The target is an Immunity protein 35 domain-containing protein from Actinomycetes.

Target sequence: MSAASILTPDSYERLVAGLRGRTIVGVDYFVLVVGDKGTEPDEWDYGAWHEPTMGVELTMDDGGAYSAVRGSTFDYYGVELYSAPMRDFLSGIGEPGGSARVAVSEHPLWTRVVSAPIESCRVQWCGEEHGAPTPVPEAIHVRTAAGQVWIAAGRSATYEPDGPFHLCTDDVLVIFDTDVAERAGIRV

Starting minibinder sequence: SRELINEAGEFVPEVYKEIKAHPEGLPQEILQEFKEEAEEFREMLKADIEKALELPPDENQKQIDKDLNQARFAIDLLIAFIEIKQ

Every structure and outcome we will see is a computed prediction, untested at the bench.

## Variant 1: K66→Q

Versus the starting sequence, our first working design, the K66→Q variant is probably the weaker binder. On the binder's third helix, K66 rests against target L32, forms salt bridges with E51 and D171, and hydrogen-bonds to Y159. Glutamine finds no well-defined position. The positive charge seems useful here, even with the target's R155 nearby, so lysine stays.

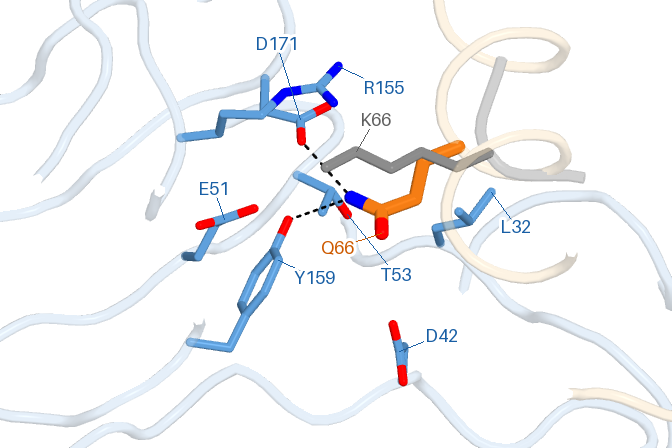
K66→Q, with the old side chain gray, the new one orange, and target residues including L32, E51, Y159 and D171 blue. Throughout, dashed lines are the polar contacts of just the one model drawn; a bond that most other predictions lack is treated as absent in the text.

## Variant 2: F81→I

Judged against the working design, F81→I confers improved predicted binding. Near the end of helix 3, phenylalanine touches target I6. Isoleucine meets target A4 instead, and binder L77 gains a contact with target Y82. Perhaps the smaller side chain lets this stretch of helix settle more comfortably. We carry I81 forward.

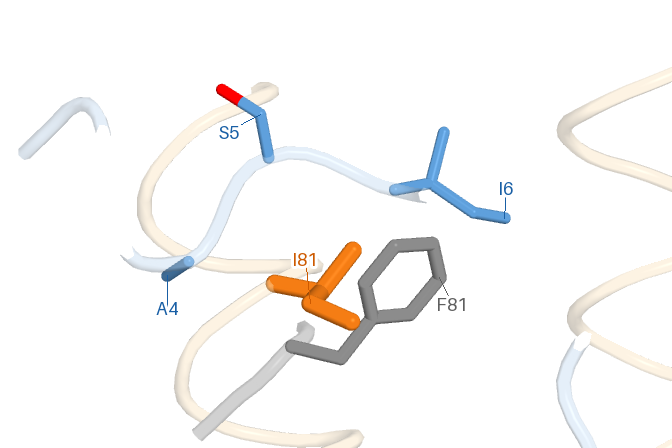
F81→I beside target A4, S5 and I6.

## Variant 3: D76→Y

The computed binding verdict on D76→Y: greatly worsened. This helix 3 aspartate lies against target F89 and hydrogen-bonds to both the backbone and the side chain of target S91. Tyrosine cannot be placed with any certainty, which suggests that its bulky ring is a poor replacement for a compact hydrogen-bond acceptor. We keep D76.

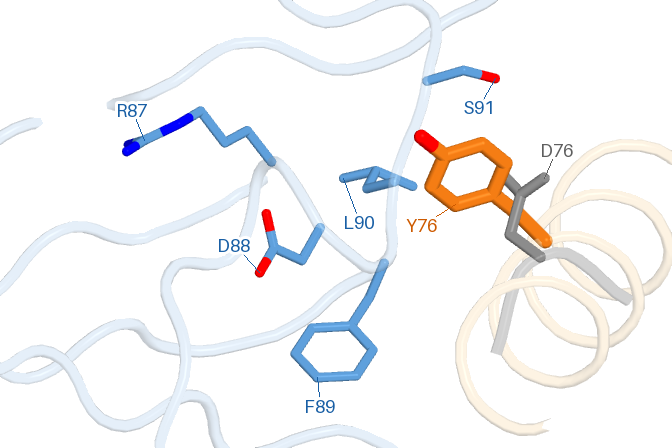
D76→Y with target F89, L90 and S91.

## Variant 4: D65→I

D65→I is predicted to be strongly favorable for binding. Early in helix 3, the aspartate only grazes target L32 and G35. Isoleucine sits against target G97, while binder D76 gains packing with target S91 and binder I84 loses target A4. The likely benefit comes from replacing an unpartnered charge with a hydrophobic group beside a largely nonpolar surface. I65 joins the working design.

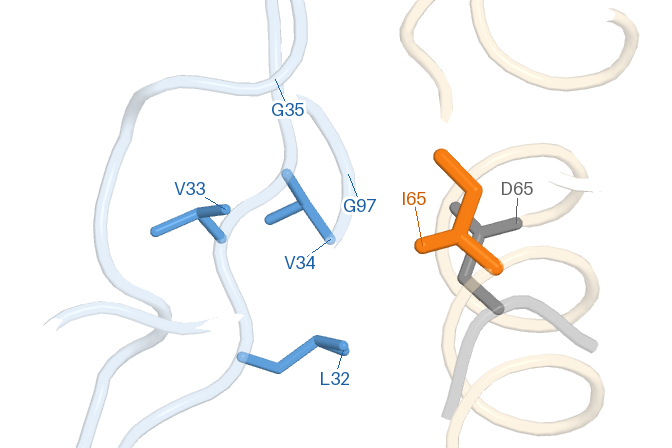
D65→I among target L32, V34, G35 and G97.

## Variant 5: K46→V/N69→L

Modeling suggests that, upon K46→V/N69→L, the binder loses a great deal of affinity. On helix 2, K46 just brushes target E95, and valine has no lasting contact. On helix 3, N69 touches target L32 and hydrogen-bonds to the backbone of G97. Leucine lies against target G97 and G98 but cannot make that bond.

Binder R42 and R72 gain hydrogen bonds to target S91, yet binder I49, F73 and D76 all lose packing. We may suspect the missing asparagine bond, but we cannot separate the two substitutions. Neither is kept.

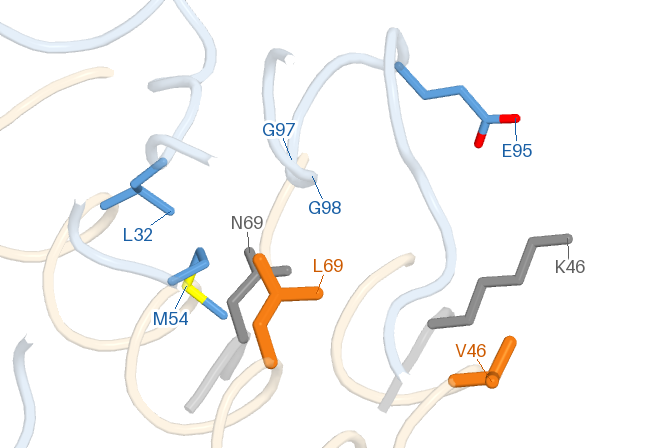
K46→V/N69→L with target L32, E95, G97 and G98.

## Variant 6: D76→A

Versus the working design, the D76→A variant is probably a much weaker binder. Alanine still touches target F89, but it gives up the packing with L90 and S91 and the hydrogen bonds to S91. Binder F73 also loses target M54. Since a small residue fares badly too, bulk alone is unlikely to explain the tyrosine result. D76 stays.

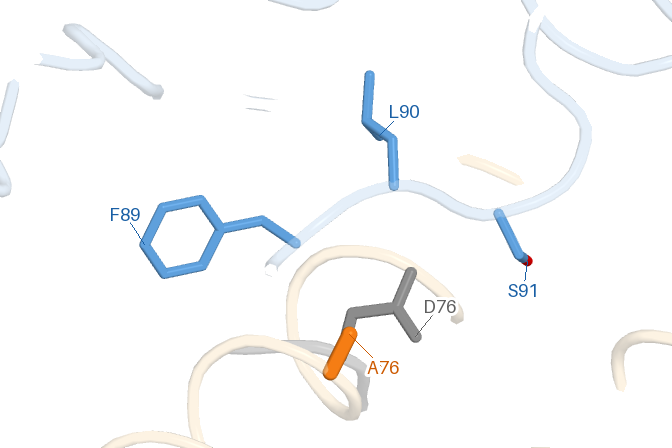
D76→A next to target F89, L90 and S91.

## Variant 7: D76→T

Judged against the working design, D76→T confers sharply diminished predicted binding. Threonine has a hydroxyl, yet it keeps only the contact with target F89, and binder P57 loses target G35. Tyrosine, alanine and threonine together suggest that target S91 needs the reach and geometry of a carboxylate like aspartate's. We retain D76.

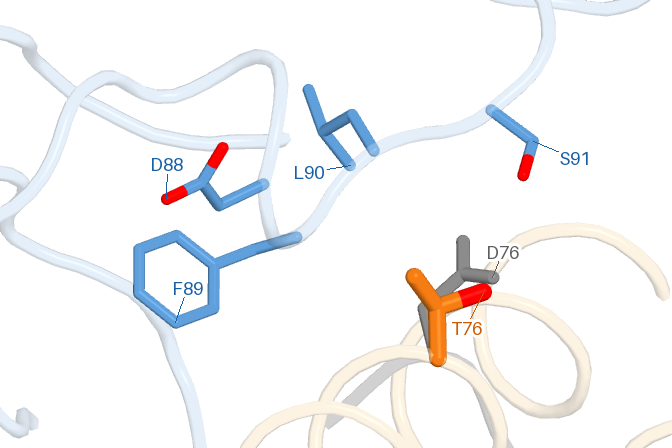
D76→T alongside target D88, F89, L90 and S91.

## Variant 8: A74→D/A80→F

For A74→D/A80→F, the modeled verdict is improved binding. Both alanines sit on helix 3, where A74 has no consistent partner and A80 hardly reaches target M1 and F89. Now D74 forms a salt bridge with target R70, and F80 lays its ring against target A84 and F89. The charge pairing, the added hydrophobic contact or both could be responsible. We carry both substitutions forward.

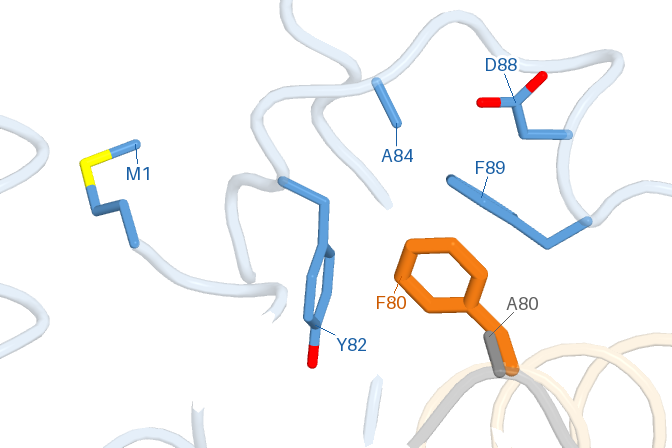
A80→F with target M1, Y82, A84 and F89.

## Variant 9: I84→F

I84→F is expected to be neutral for binding. At the tip of helix 3, either side chain touches target A3, and the variant loses a distant contact between binder Y16 and target S72. The larger ring finds no new partner, so the extra size apparently buys nothing. I84 remains.

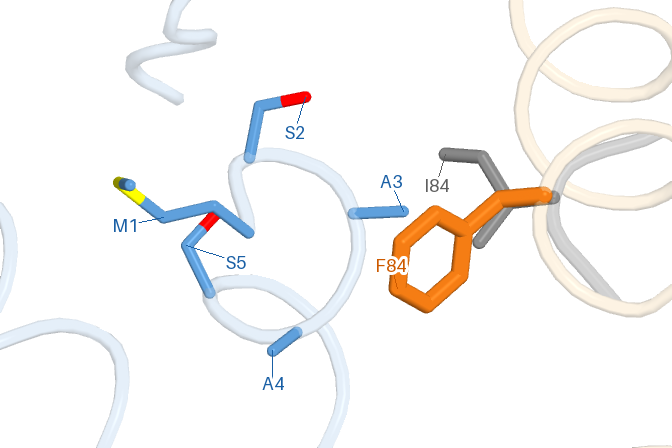
I84→F near target residues M1 through S5.

## Variant 10: F80→W

Modeling suggests that the binder retains its affinity upon F80→W. Tryptophan keeps phenylalanine's contacts with target A84 and F89 and adds Y82. Notice that an added contact need not bring a gain: phenylalanine may already cover the useful part of this patch. We stay with F80.

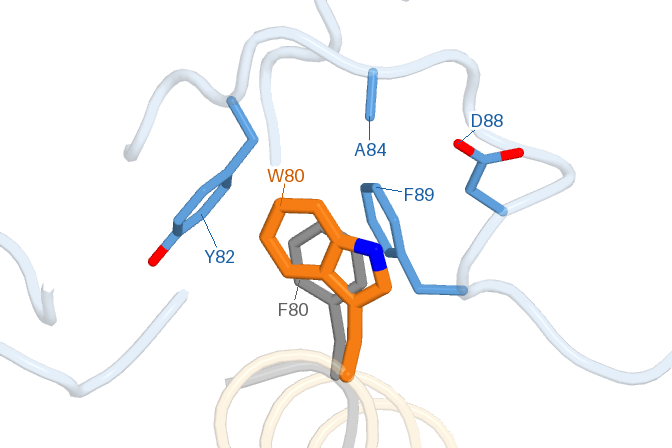
F80→W beside target Y82, A84, D88 and F89.

## Variant 11: I65→L/Q70→E

Versus the working design, I65→L/Q70→E is probably an equally good binder. Leucine keeps position 65 hydrophobic, touching target V34 in place of G97. Further along helix 3, Q70 lies against target D170 and hydrogen-bonds to D171. Glutamate trades that bond for a salt bridge with target R70, but brings negative charge close to both aspartates. These effects may cancel, though one substitution could also mask the other. Neither is adopted.

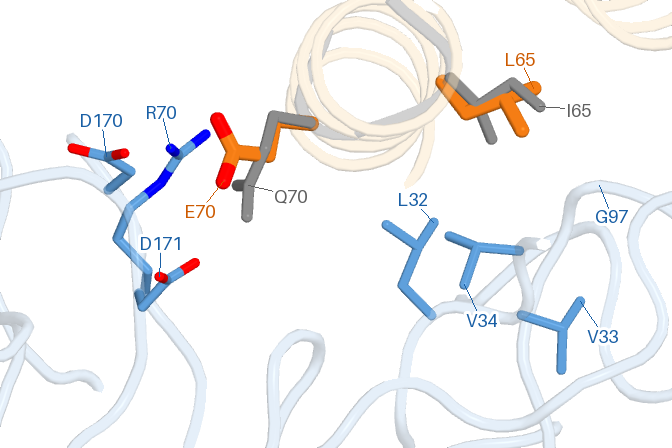
I65→L/Q70→E with target V34, R70, G97, D170 and D171.

## Variant 12: L53→Y/P57→A

Judged against the working design, L53→Y/P57→A confers essentially no change in predicted binding. On helix 2, tyrosine preserves leucine's contacts with target P96 and G97 and adds a hydrogen bond to the G97 backbone. In the following loop, alanine keeps proline's contact with target D36 but loses G35.

Among other shifts, binder R72 gains a hydrogen bond to target G97 as binder N69 loses its own. It looks like an even exchange, and the working design is unchanged.

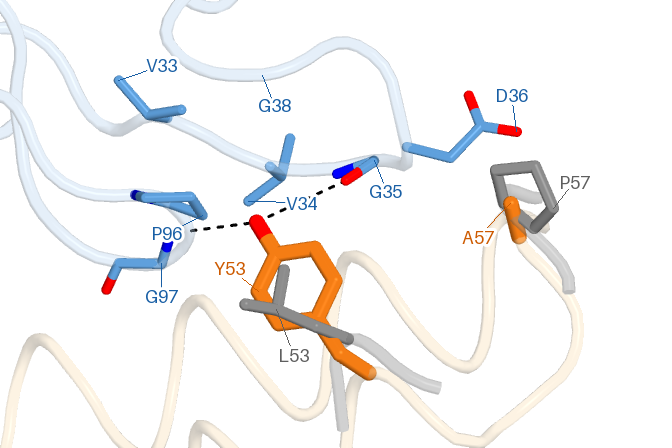
L53→Y/P57→A near target G35, D36, P96 and G97.

## Variant 13: Q70→N

The computed verdict on Q70→N is that binding holds steady. The shorter amide gives up glutamine's contacts with target D170 and D171. Instead, the residue leans on target R70 and hydrogen-bonds to it through the binder's backbone. This position seems to accept several polar arrangements. We keep Q70.

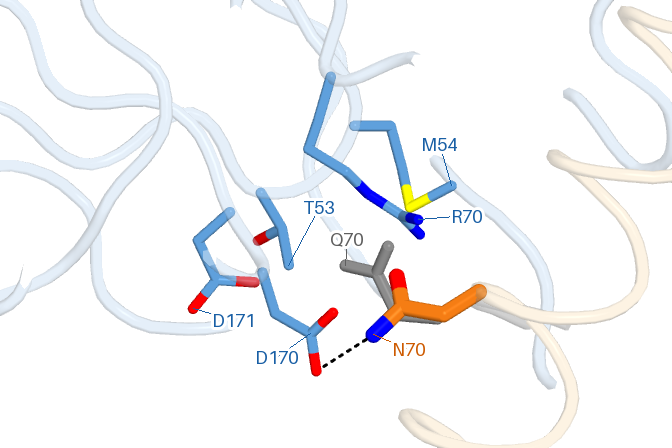
Q70→N among target R70, D170 and D171.

## Variant 14: I49→Q

I49→Q is predicted to be unfavorable for binding. This helix 2 isoleucine rests on target G97, whereas glutamine hydrogen-bonds to that residue's backbone. Binder L53 also loses target G97, and binder P57 shifts from target G35 and D36 to K37. New contacts at binder I65 and F80 apparently do not compensate. Nonpolar cover may be worth more here than a hydrogen bond that competes with water. I49 stays.

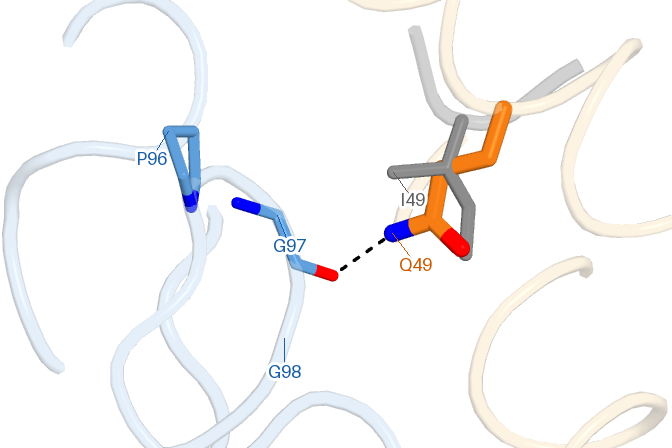
I49→Q beside target P96, G97 and G98.

## Variant 15: R72→S

Modeling suggests that, upon R72→S, the binder loses affinity. From helix 3, the long arginine lies against target S91, which serine scarcely reaches. Binder D76 also loses its packing with target L90, as does binder K62 with target D42. Arginine's length may help support the arrangement around D76, and we keep it.

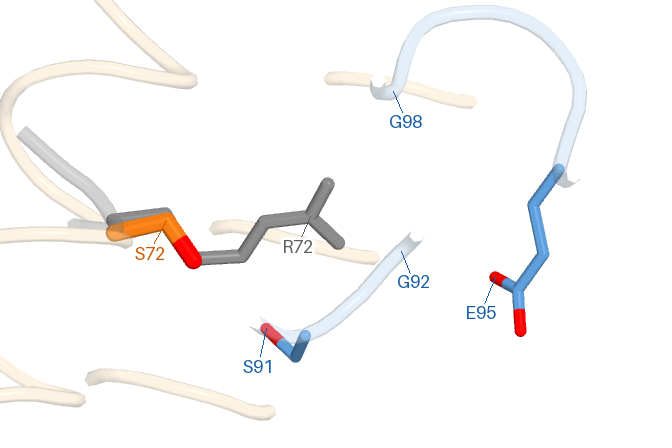
R72→S with target S91, G92, E95 and G98.

## Variant 16: F73→L

Versus the working design, F73→L is probably the stronger binder. In the middle of helix 3, phenylalanine contacts target M54, V69, F89 and L90. Leucine keeps only M54 and V69, but binder I65 now reaches target V34, and binder K66 rests against target T53 and D171. The local contacts alone do not explain the gain; perhaps a smaller hydrophobic residue lets the helix seat better. We carry L73 forward.

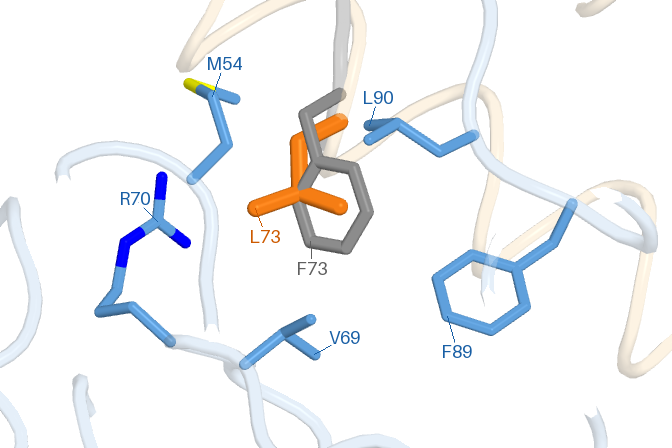
F73→L among target M54, V69, F89 and L90.

## What this target wants

The best design overall combines D65→I/F73→L/A74→D/A80→F/F81→I. It is predicted to bind far better than the start, with a confidently modeled interface.

Final sequence: SRELINEAGEFVPEVYKEIKAHPEGLPQEILQEFKEEAEEFREMLKADIEKALELPPDENQKQIIKDLNQARLDIDLLIFIIEIKQ

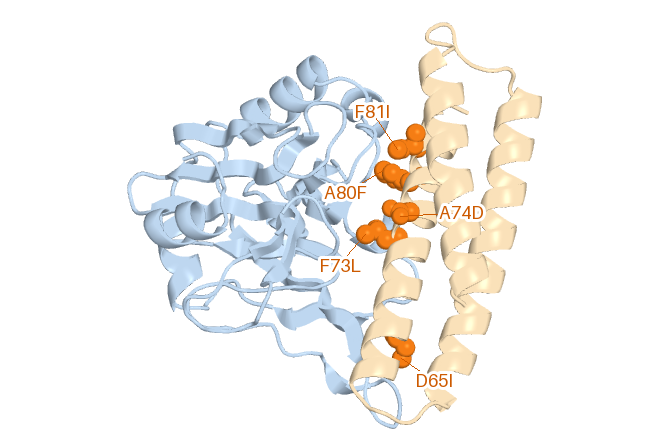
The whole final complex, with the target pale blue, the binder pale orange, and side chains that differ from the start as orange spheres.

The predictions favor an interface carried by binder helix 3. Their clearest preferences are aspartate at 76, hydrogen-bonded to target S91, and a hydrophobic residue at 65, beside target V34 and G97. They prefer leucine at 73 and isoleucine at 81 over phenylalanine, and they favor keeping the positive K66, the long R72 and, on helix 2, the nonpolar I49.

With less certainty, because the substitutions come in pairs, they favor asparagine at 69, an acid at 74 facing target R70, and an aromatic ring at 80, where phenylalanine and tryptophan do about equally well. Binder positions 53, 57, 70 and 84 appear tolerant of the alternatives tried.

What the predictions advise against is replacing D76, leaving aspartate at 65, or trading away the charge at 66, the reach at 72 or the nonpolar contact at 49.